Researcher: The target is a bacterial CENP-V/GFA domain-containing protein.

Target sequence: MIGQMEQVMRQGHCHCKSVCYEFGGSPLTCYACHCTDCQSSTGSAFTLSMIVNQSDVTVIEGSVAVDGFSHNGADIERHHCESCGSVLWFSGKEYPGILALKPGSFDDTSWFSPVAHLWVRSKQPWLVLNSSIKQFEEQPEMAELFGLWESLNR

Starting minibinder: SVAVRHEMVRQIMGELNPEKRALGRAHIADYRVEMRAAKREFRAAMRAARASGGNAEQNVAEARKNGKEKQRAVRDELLIQLIMLLRQQN

This is the structural model for those sequences.
């Protein structure tokens, strides 16, 4: 049962801080992805994604540029700071009105945790993951990720 | 998995008030139409890929991947809409 949720406005920014945004809702889910595309696109061992409604995100300062590209037949748009290039979120035509926000861009990163690790079959071997967090070898259905989030936030 | 998705849909629909439940049923009806269309498009893409000659194996693999991704997105859209209805009713 989805119970009472705290109504908190969160703020975030790009690396150079010229872009600031607000997030005034609750995430649909949040996860860590260890796939090789996420590794190469970030230069990191994994990336975090927080799935949110676009209507809950407002740019309050600065300019956001958008790049389009195809990924596995899907049109993906990367939203980034026009000045420093920091990626703030992704969007895609298959999920209209939904953003994959990069939650490392929040001013306060202590209020959220990923509910799952995706693509652990390509996880870098030095990482030791918390066994209490669900792990998927590849991509699960989003319903499992939505369900994990809802169960933790009741 | 399929069991988790089915349980989420059932739980959310049971928690919606009557007005939101009617909207939820409309979303379920739209989902059925969209899923049927996605499967029709998938079959057409598979027929075209199989008929493509020397590249058929590669084209079939790509068509299958694209069709699977499209059908997944249609399923996810239903859940997203139902979650939003539940959050909006208060």
């Amino acid at each position: 049962m989805i119970g009472q949720m705290e109504q908190v406005m969160r703020q975030g920014h790009c690396h150079c801080k010229s872009v600031c945004y607000e997030f005034g809702g609750s995430p649909l889910t949040c996860y860590a992805c260890h796939c090789t595309d996420c590794q190469s696109s970030t230069g990191s061992a994994f990336t975090l994604s927080m799935i949110v409604n676009q209507s809950d995100v407002t740019v309050i300062e600065g300019s956001v540029a958008v790049d389009g590209f195809s990924h596995n037949g899907a049109d993906i748009e990367r939203h980034h700071c026009e000045s420093c290039g920091s990626v703030l979120w992704f969007s895609g035509k298959e999920y209209p009105g939904i953003l994959a926000l990069k939650p490392g861009s929040f001013d306060d990163t202590s209020w959220f945790s990923p509910v799952a690790h995706l693509w652990v079959r390509s996880k870098q071997p030095w990482l030791v993951l918390n066994s209490s967090i669900k792990q998927f070898e590849e991509q699960p259905e989003m319903a499992e990720l939505f369900g994990l989030w809802e169960s933790l936030n009741r | 998995s399929v069991a988790v998705r089915h349980e989420m849909v059932r739980q959310i629909m049971g928690e919606l008030n009557p007005e939101k439940r009617a909207l939820g049923r409309a979303h379920i009806a739209d989902y059925r139409v969209e899923m049927r269309a996605a499967k029709r498009e998938f079959r057409a893409a598979m027929r075209a890929a199989r008929a493509s000659g020397g590249n058929a194996e590669q084209n079939v693999a790509e068509a299958r991947k694209n069709g699977k991704e499209k059908q997944r997105a249609v399923r996810d859209e239903l859940l997203i809409q139902l979650i939003m209805l539940l959050r909006q009713q208060n």

Modeller: All structures and binding outcomes here are computed predictions, not measurements.

Researcher: The first mutant is R87K, in helix 3. Binder Arg87 hydrogen-bonds to the backbone of target Ser26 and Pro27 and forms a salt bridge with Glu150. What does lysine do?

Modeller: Predicted binding is weaker, and the mutant cannot be placed reliably. Lysine keeps the charge, so arginine's broader hydrogen-bonding group probably matters.

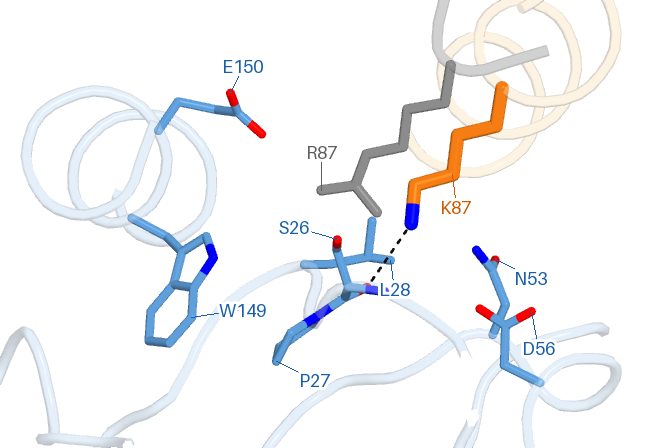
R87K near target Ser26, Pro27 and Glu150, with the old side chain gray, the new one orange and target residues blue. Each close-up shows one of several predicted models, with close polar atoms joined by dashes; the text follows the consensus of the predictions, so the two can differ.

Researcher: What about K70R with R72I? Binder Lys70 only grazes target Glu94, and binder Arg72 grazes target Tyr95.

Modeller: The pair is expected to reduce affinity greatly. The resulting pose is uncertain, the faint original contacts don't explain the loss, and neither mutation can be blamed alone.

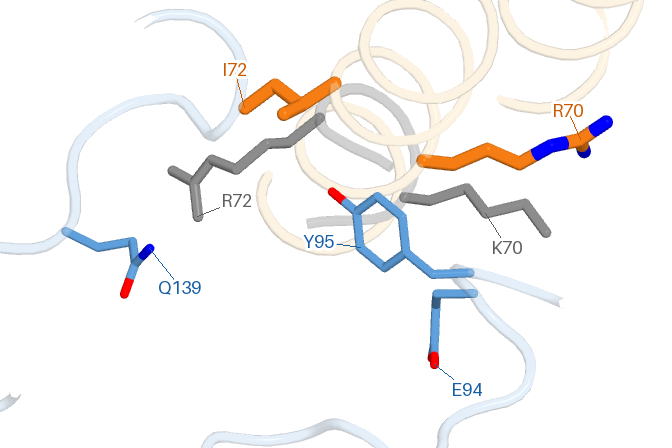
K70R and R72I with target Glu94, Tyr95 and Gln139.

Researcher: And E15F, in helix 1, where the glutamate rests against target Met1?

Modeller: That mutant is predicted to bind more weakly. There is no dependable pose to show why, though a bulky ring may be poorly suited to a spot beside the target's chain end.

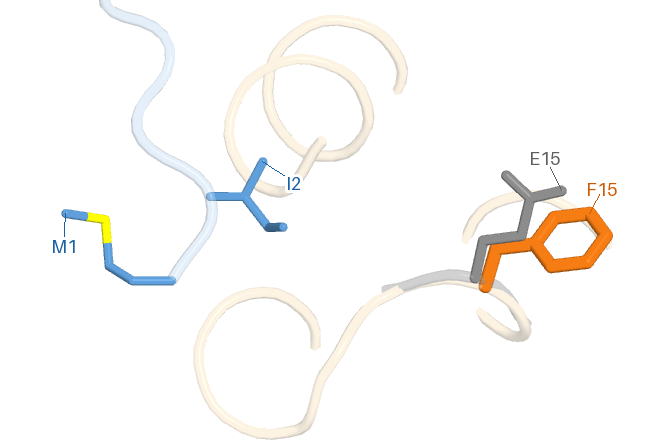
E15F beside target Met1 and Ile2.

Researcher: Next come R5W and I83A together. Binder Arg5 touches target Ala143, while binder Ile83 lies against target Leu28 and Phe146.

Modeller: Predicted binding is much weaker, with no trustworthy placement. Alanine may leave a hydrophobic gap, or tryptophan may crowd the target helix, but the effects can't be separated.

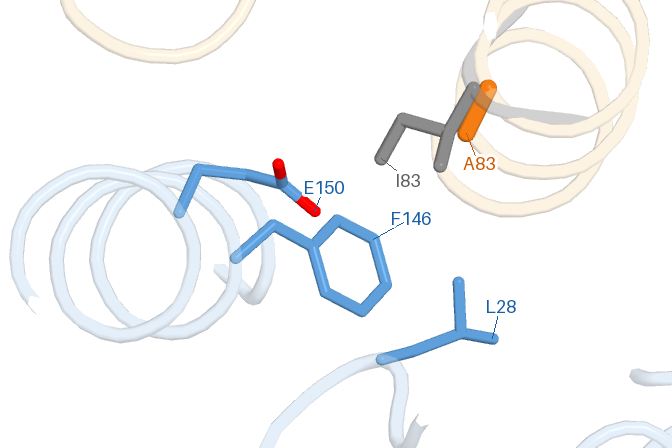
I83A overlaid on the parent's pose, with target Leu28, Phe146 and Glu150.

Researcher: How do N66T and R87F fare? Binder Asn66 brushes target Gly73, and binder Arg87 has its links to target Ser26, Pro27 and Glu150.

Modeller: They are expected to reduce affinity sharply, and the new contacts are unresolved. Phenylalanine cannot make arginine's polar bonds, which fits the lysine result, although N66T may contribute too.

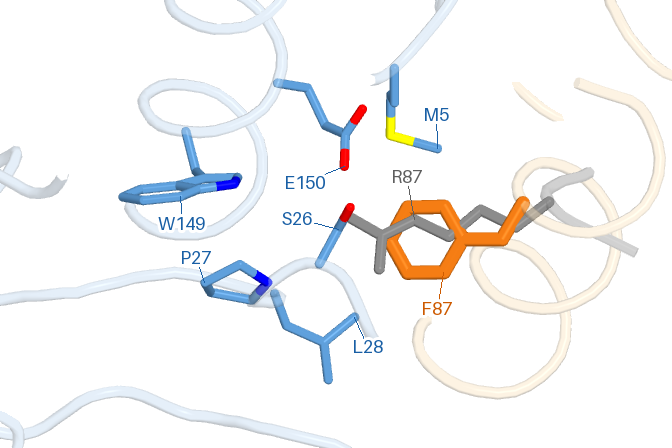
R87F overlaid on the parent's pose, with target Ser26, Pro27 and Glu150.

Researcher: L79A shortens a helix 3 leucine that sits against target Ala143 and Phe146. What follows?

Modeller: Predicted binding is weaker. The pose is unreliable, but alanine is presumably too short to cover that nonpolar surface.

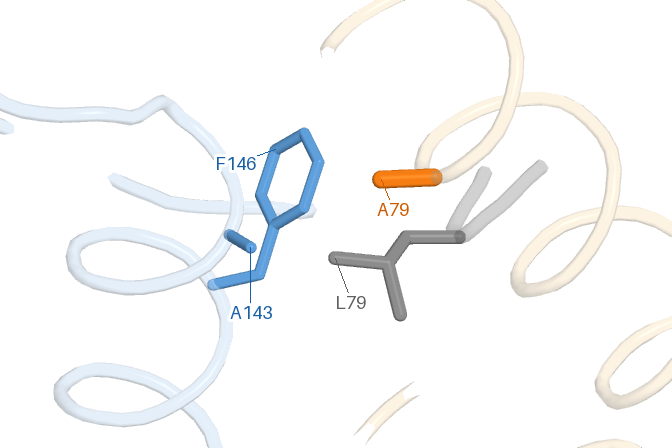
L79A with target Ala143 and Phe146.

Researcher: And D76G? Binder Asp76 hydrogen-bonds to target Tyr95 and lies against it and Met142.

Modeller: This mutant is predicted to bind far more weakly, so the starting design remains the parent. No clear pose emerges. This parent may depend on the aspartate's contacts, or tolerate a flexible glycine in its helix poorly.

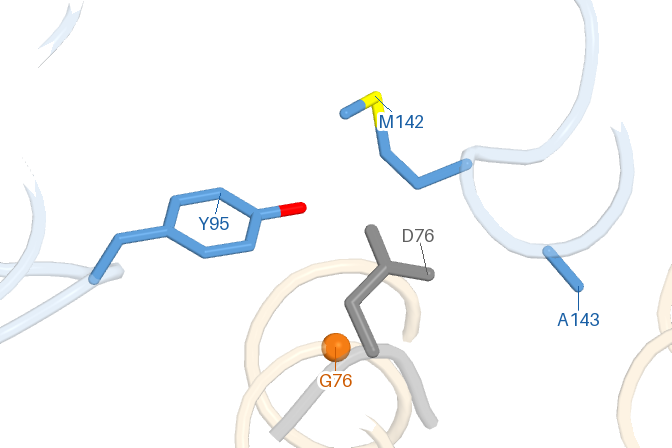
D76G overlaid on the parent's pose, with target Tyr95, Met142 and Ala143.

Researcher: E69R reverses a charge in helix 3, where the glutamate only skims target Asn72 and Glu94. What happens?

Modeller: Predicted binding is much stronger, and this mutant becomes the parent. Binder Arg69 forms a salt bridge with target Glu94, hydrogen-bonds to the Gly73 backbone and touches Ala74. Binder Val4 and Met8 also gain contact with target Ala143. Replacing a negative charge with a positive one beside an acidic loop residue is the likely reason.

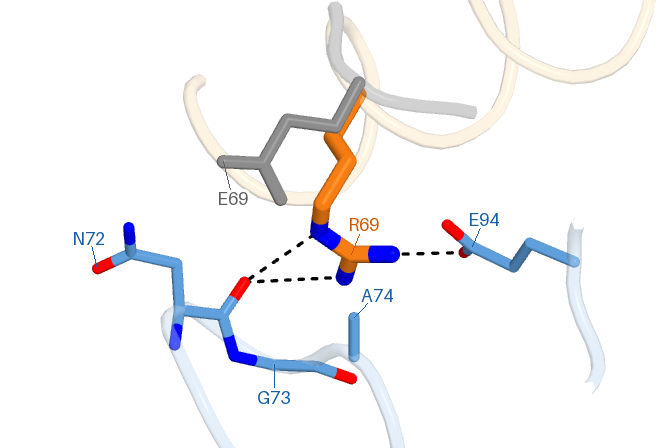
E69R with target Asn72, Gly73, Ala74 and Glu94.

Researcher: E77R makes the same swap two turns along, at a glutamate that just reaches target Pro96.

Modeller: It is expected to enhance affinity and is carried forward. Binder Arg77 hydrogen-bonds to the backbone of target Glu94 and rests on Pro96, while binder Ile80 loses contact with target Leu28. The added hold on the loop seems to outweigh that loss.

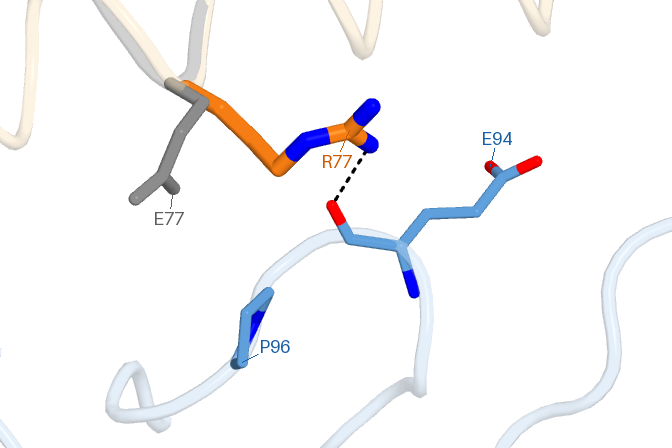
E77R with target Glu94 and Pro96.

Researcher: What does D76G do in this parent? Binder Asp76 still bonds to target Tyr95 and touches Met142, and it lies near target Glu141.

Modeller: Here the mutant is predicted to bind more tightly, and it becomes the parent. The glycine only brushes target Tyr95, Met142 and Phe146, and binder Arg72 gains contact with target Gln139. Perhaps, with the new arginines anchoring the helix, relieving repulsion from target Glu141 is worth more than the hydrogen bond. The same mutation can have opposite effects in different backgrounds.

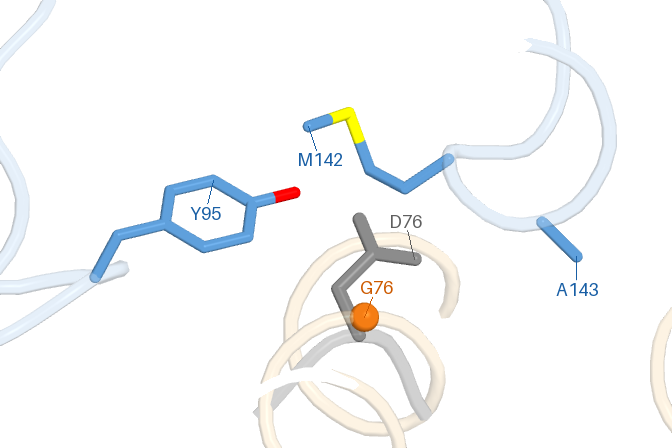
D76G with target Tyr95, Met142 and Ala143.

Researcher: How about Q11S? That helix 1 glutamine has only a glancing contact with target Arg154.

Modeller: Predicted binding is about the same, so the parent stays. Serine makes no lasting contact, suggesting the glutamine contributes little.

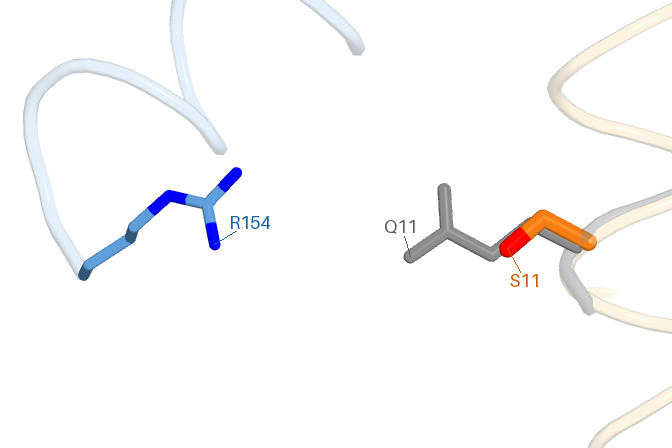
Q11S with target Arg154.

Researcher: Now R5V with L86R. Binder Arg5 touches target Ala143, and in this parent binder Leu86 has no consistent partner.

Modeller: Together they are expected to enhance affinity, and both are kept. Binder Val5 sits against target Glu141 and Ala143, and binder Arg86 forms a salt bridge with target Glu150. Binder Met84 loses its contact with target Leu28. The gain could come from the compact valine, the new charge pair or both.

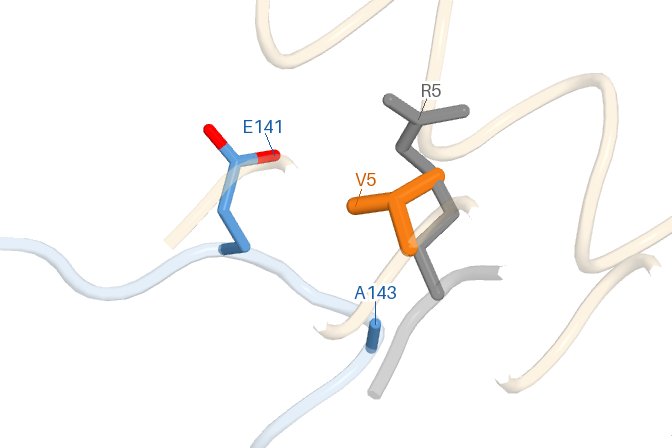
R5V with target Glu141 and Ala143.

Researcher: What of R77T? Binder Arg77 bonds to the backbone of target Glu94 and lies against that residue and Pro96.

Modeller: Expected affinity is essentially unchanged, and the parent keeps arginine. Threonine retains the backbone hydrogen bond without the packing. The earlier gain here may therefore reflect that bond, or removal of the glutamate, more than a positive charge.

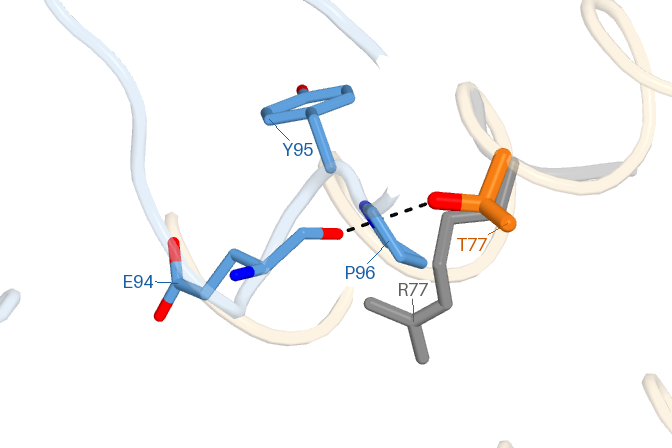
R77T with target Glu94, Tyr95 and Pro96.

Researcher: And K65R, where the binder's lysine leans on target Asn72?

Modeller: The mutant is predicted to bind about as tightly as the parent and isn't kept. Arginine finds no stable partner, so the lysine's contact appears dispensable.

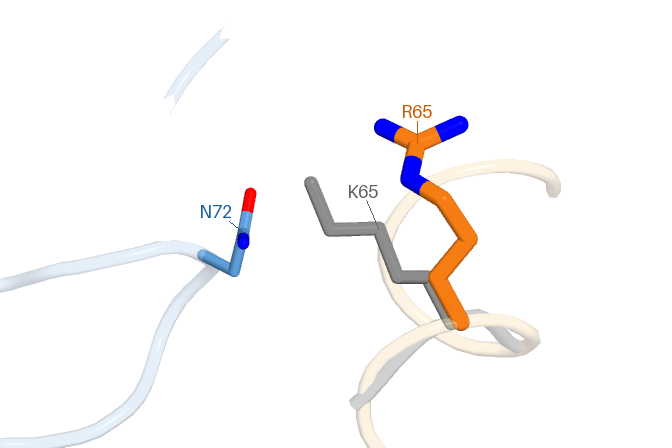
K65R with target Asn72.

Researcher: R72M removes a charge from a binder side chain lying along target Gln139 and Glu141. What is the effect?

Modeller: Predicted binding holds level, and arginine stays. Methionine touches the same target residues plus Pro140, which suggests that a long side chain serves here with or without a charge.

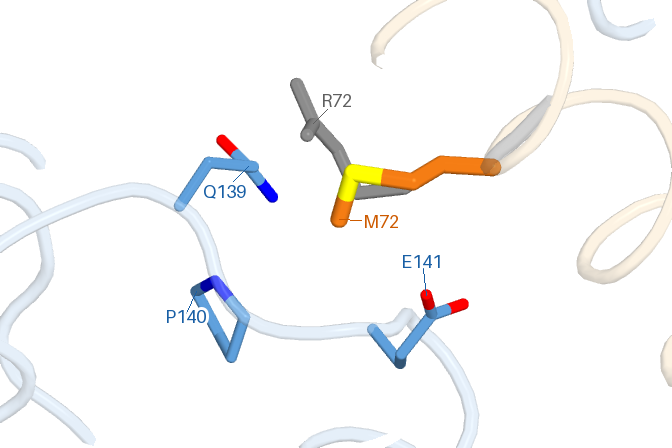
R72M with target Gln139, Pro140 and Glu141.

Researcher: What about V5H with A26P? Binder Val5 contacts target Glu141 and Ala143, while binder Ala26, in helix 2, has no regular contact with the target.

Modeller: Expected affinity barely moves, and neither is adopted. Histidine only grazes target Ala143, and proline gains no partner. Close packing at binder position 5 may be unnecessary, unless the mutations offset each other.

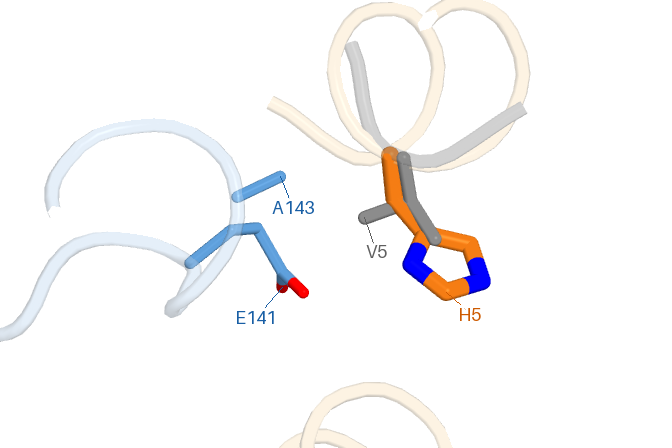
V5H with target Glu141 and Ala143.

Researcher: And M84N, at a helix 3 methionine resting against target Asn53?

Modeller: Predicted binding is similar, so the parent stands. Asparagine hydrogen-bonds to target Asn53, apparently an even trade for the packing.

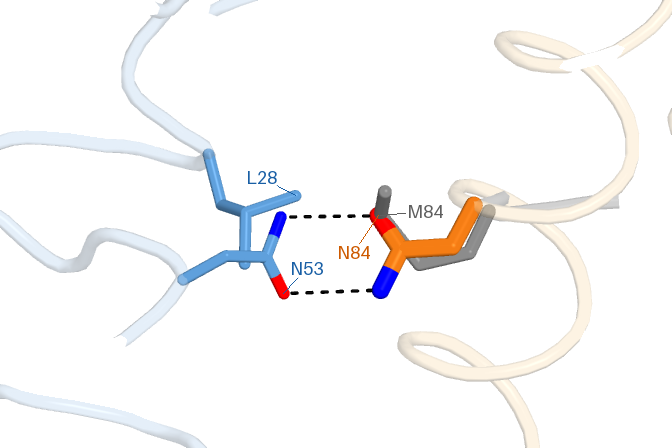
M84N with target Leu28 and Asn53.

Researcher: Which design ranks highest overall?

Modeller: The one carrying R5V, E69R, D76G, E77R and L86R. Its interface is modelled with confidence, and it is predicted to bind far more tightly than the start.

Final sequence: SVAVVHEMVRQIMGELNPEKRALGRAHIADYRVEMRAAKREFRAAMRAARASGGNAEQNVAEARKNGKRKQRAVRGRLLIQLIMLRRQQN

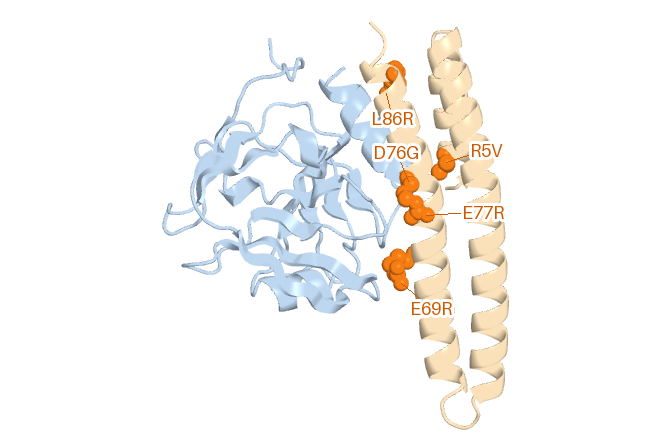
The whole final complex, with the target pale blue, the binder pale orange and side chains that differ from the start as orange spheres.

Researcher: What does this target want from a binder?

Modeller: The predictions favor a hydrophobic center flanked by polar anchors. In helix 3, binder Leu79, Ile80 and Ile83 gather around target Phe146, with Ile80 also reaching target Leu28, Tyr95 and Ile98 in the final model. From helix 1, binder Val4, Val5 and Met8 cover target Ala143.

Around that center, they favor arginine at binder position 69, facing target Glu94 and the Gly73 backbone, and at position 87, facing the backbone of target Ser26 and Pro27. Binder position 77 suits a hydrogen-bond donor, either arginine or threonine. Binder Arg75 and Arg86 pair with target Glu141 and Glu150 respectively, though neither contribution is isolated. Binder positions 11, 65, 72 and 84 each tolerate the single substitution tried.

The predictions argue against shrinking the central hydrophobic side chains, replacing binder Arg87, putting phenylalanine at position 15, or facing the target's Glu94 loop with acidic residues. Glycine at binder position 76 is favored only in the background that already has Arg69 and Arg77.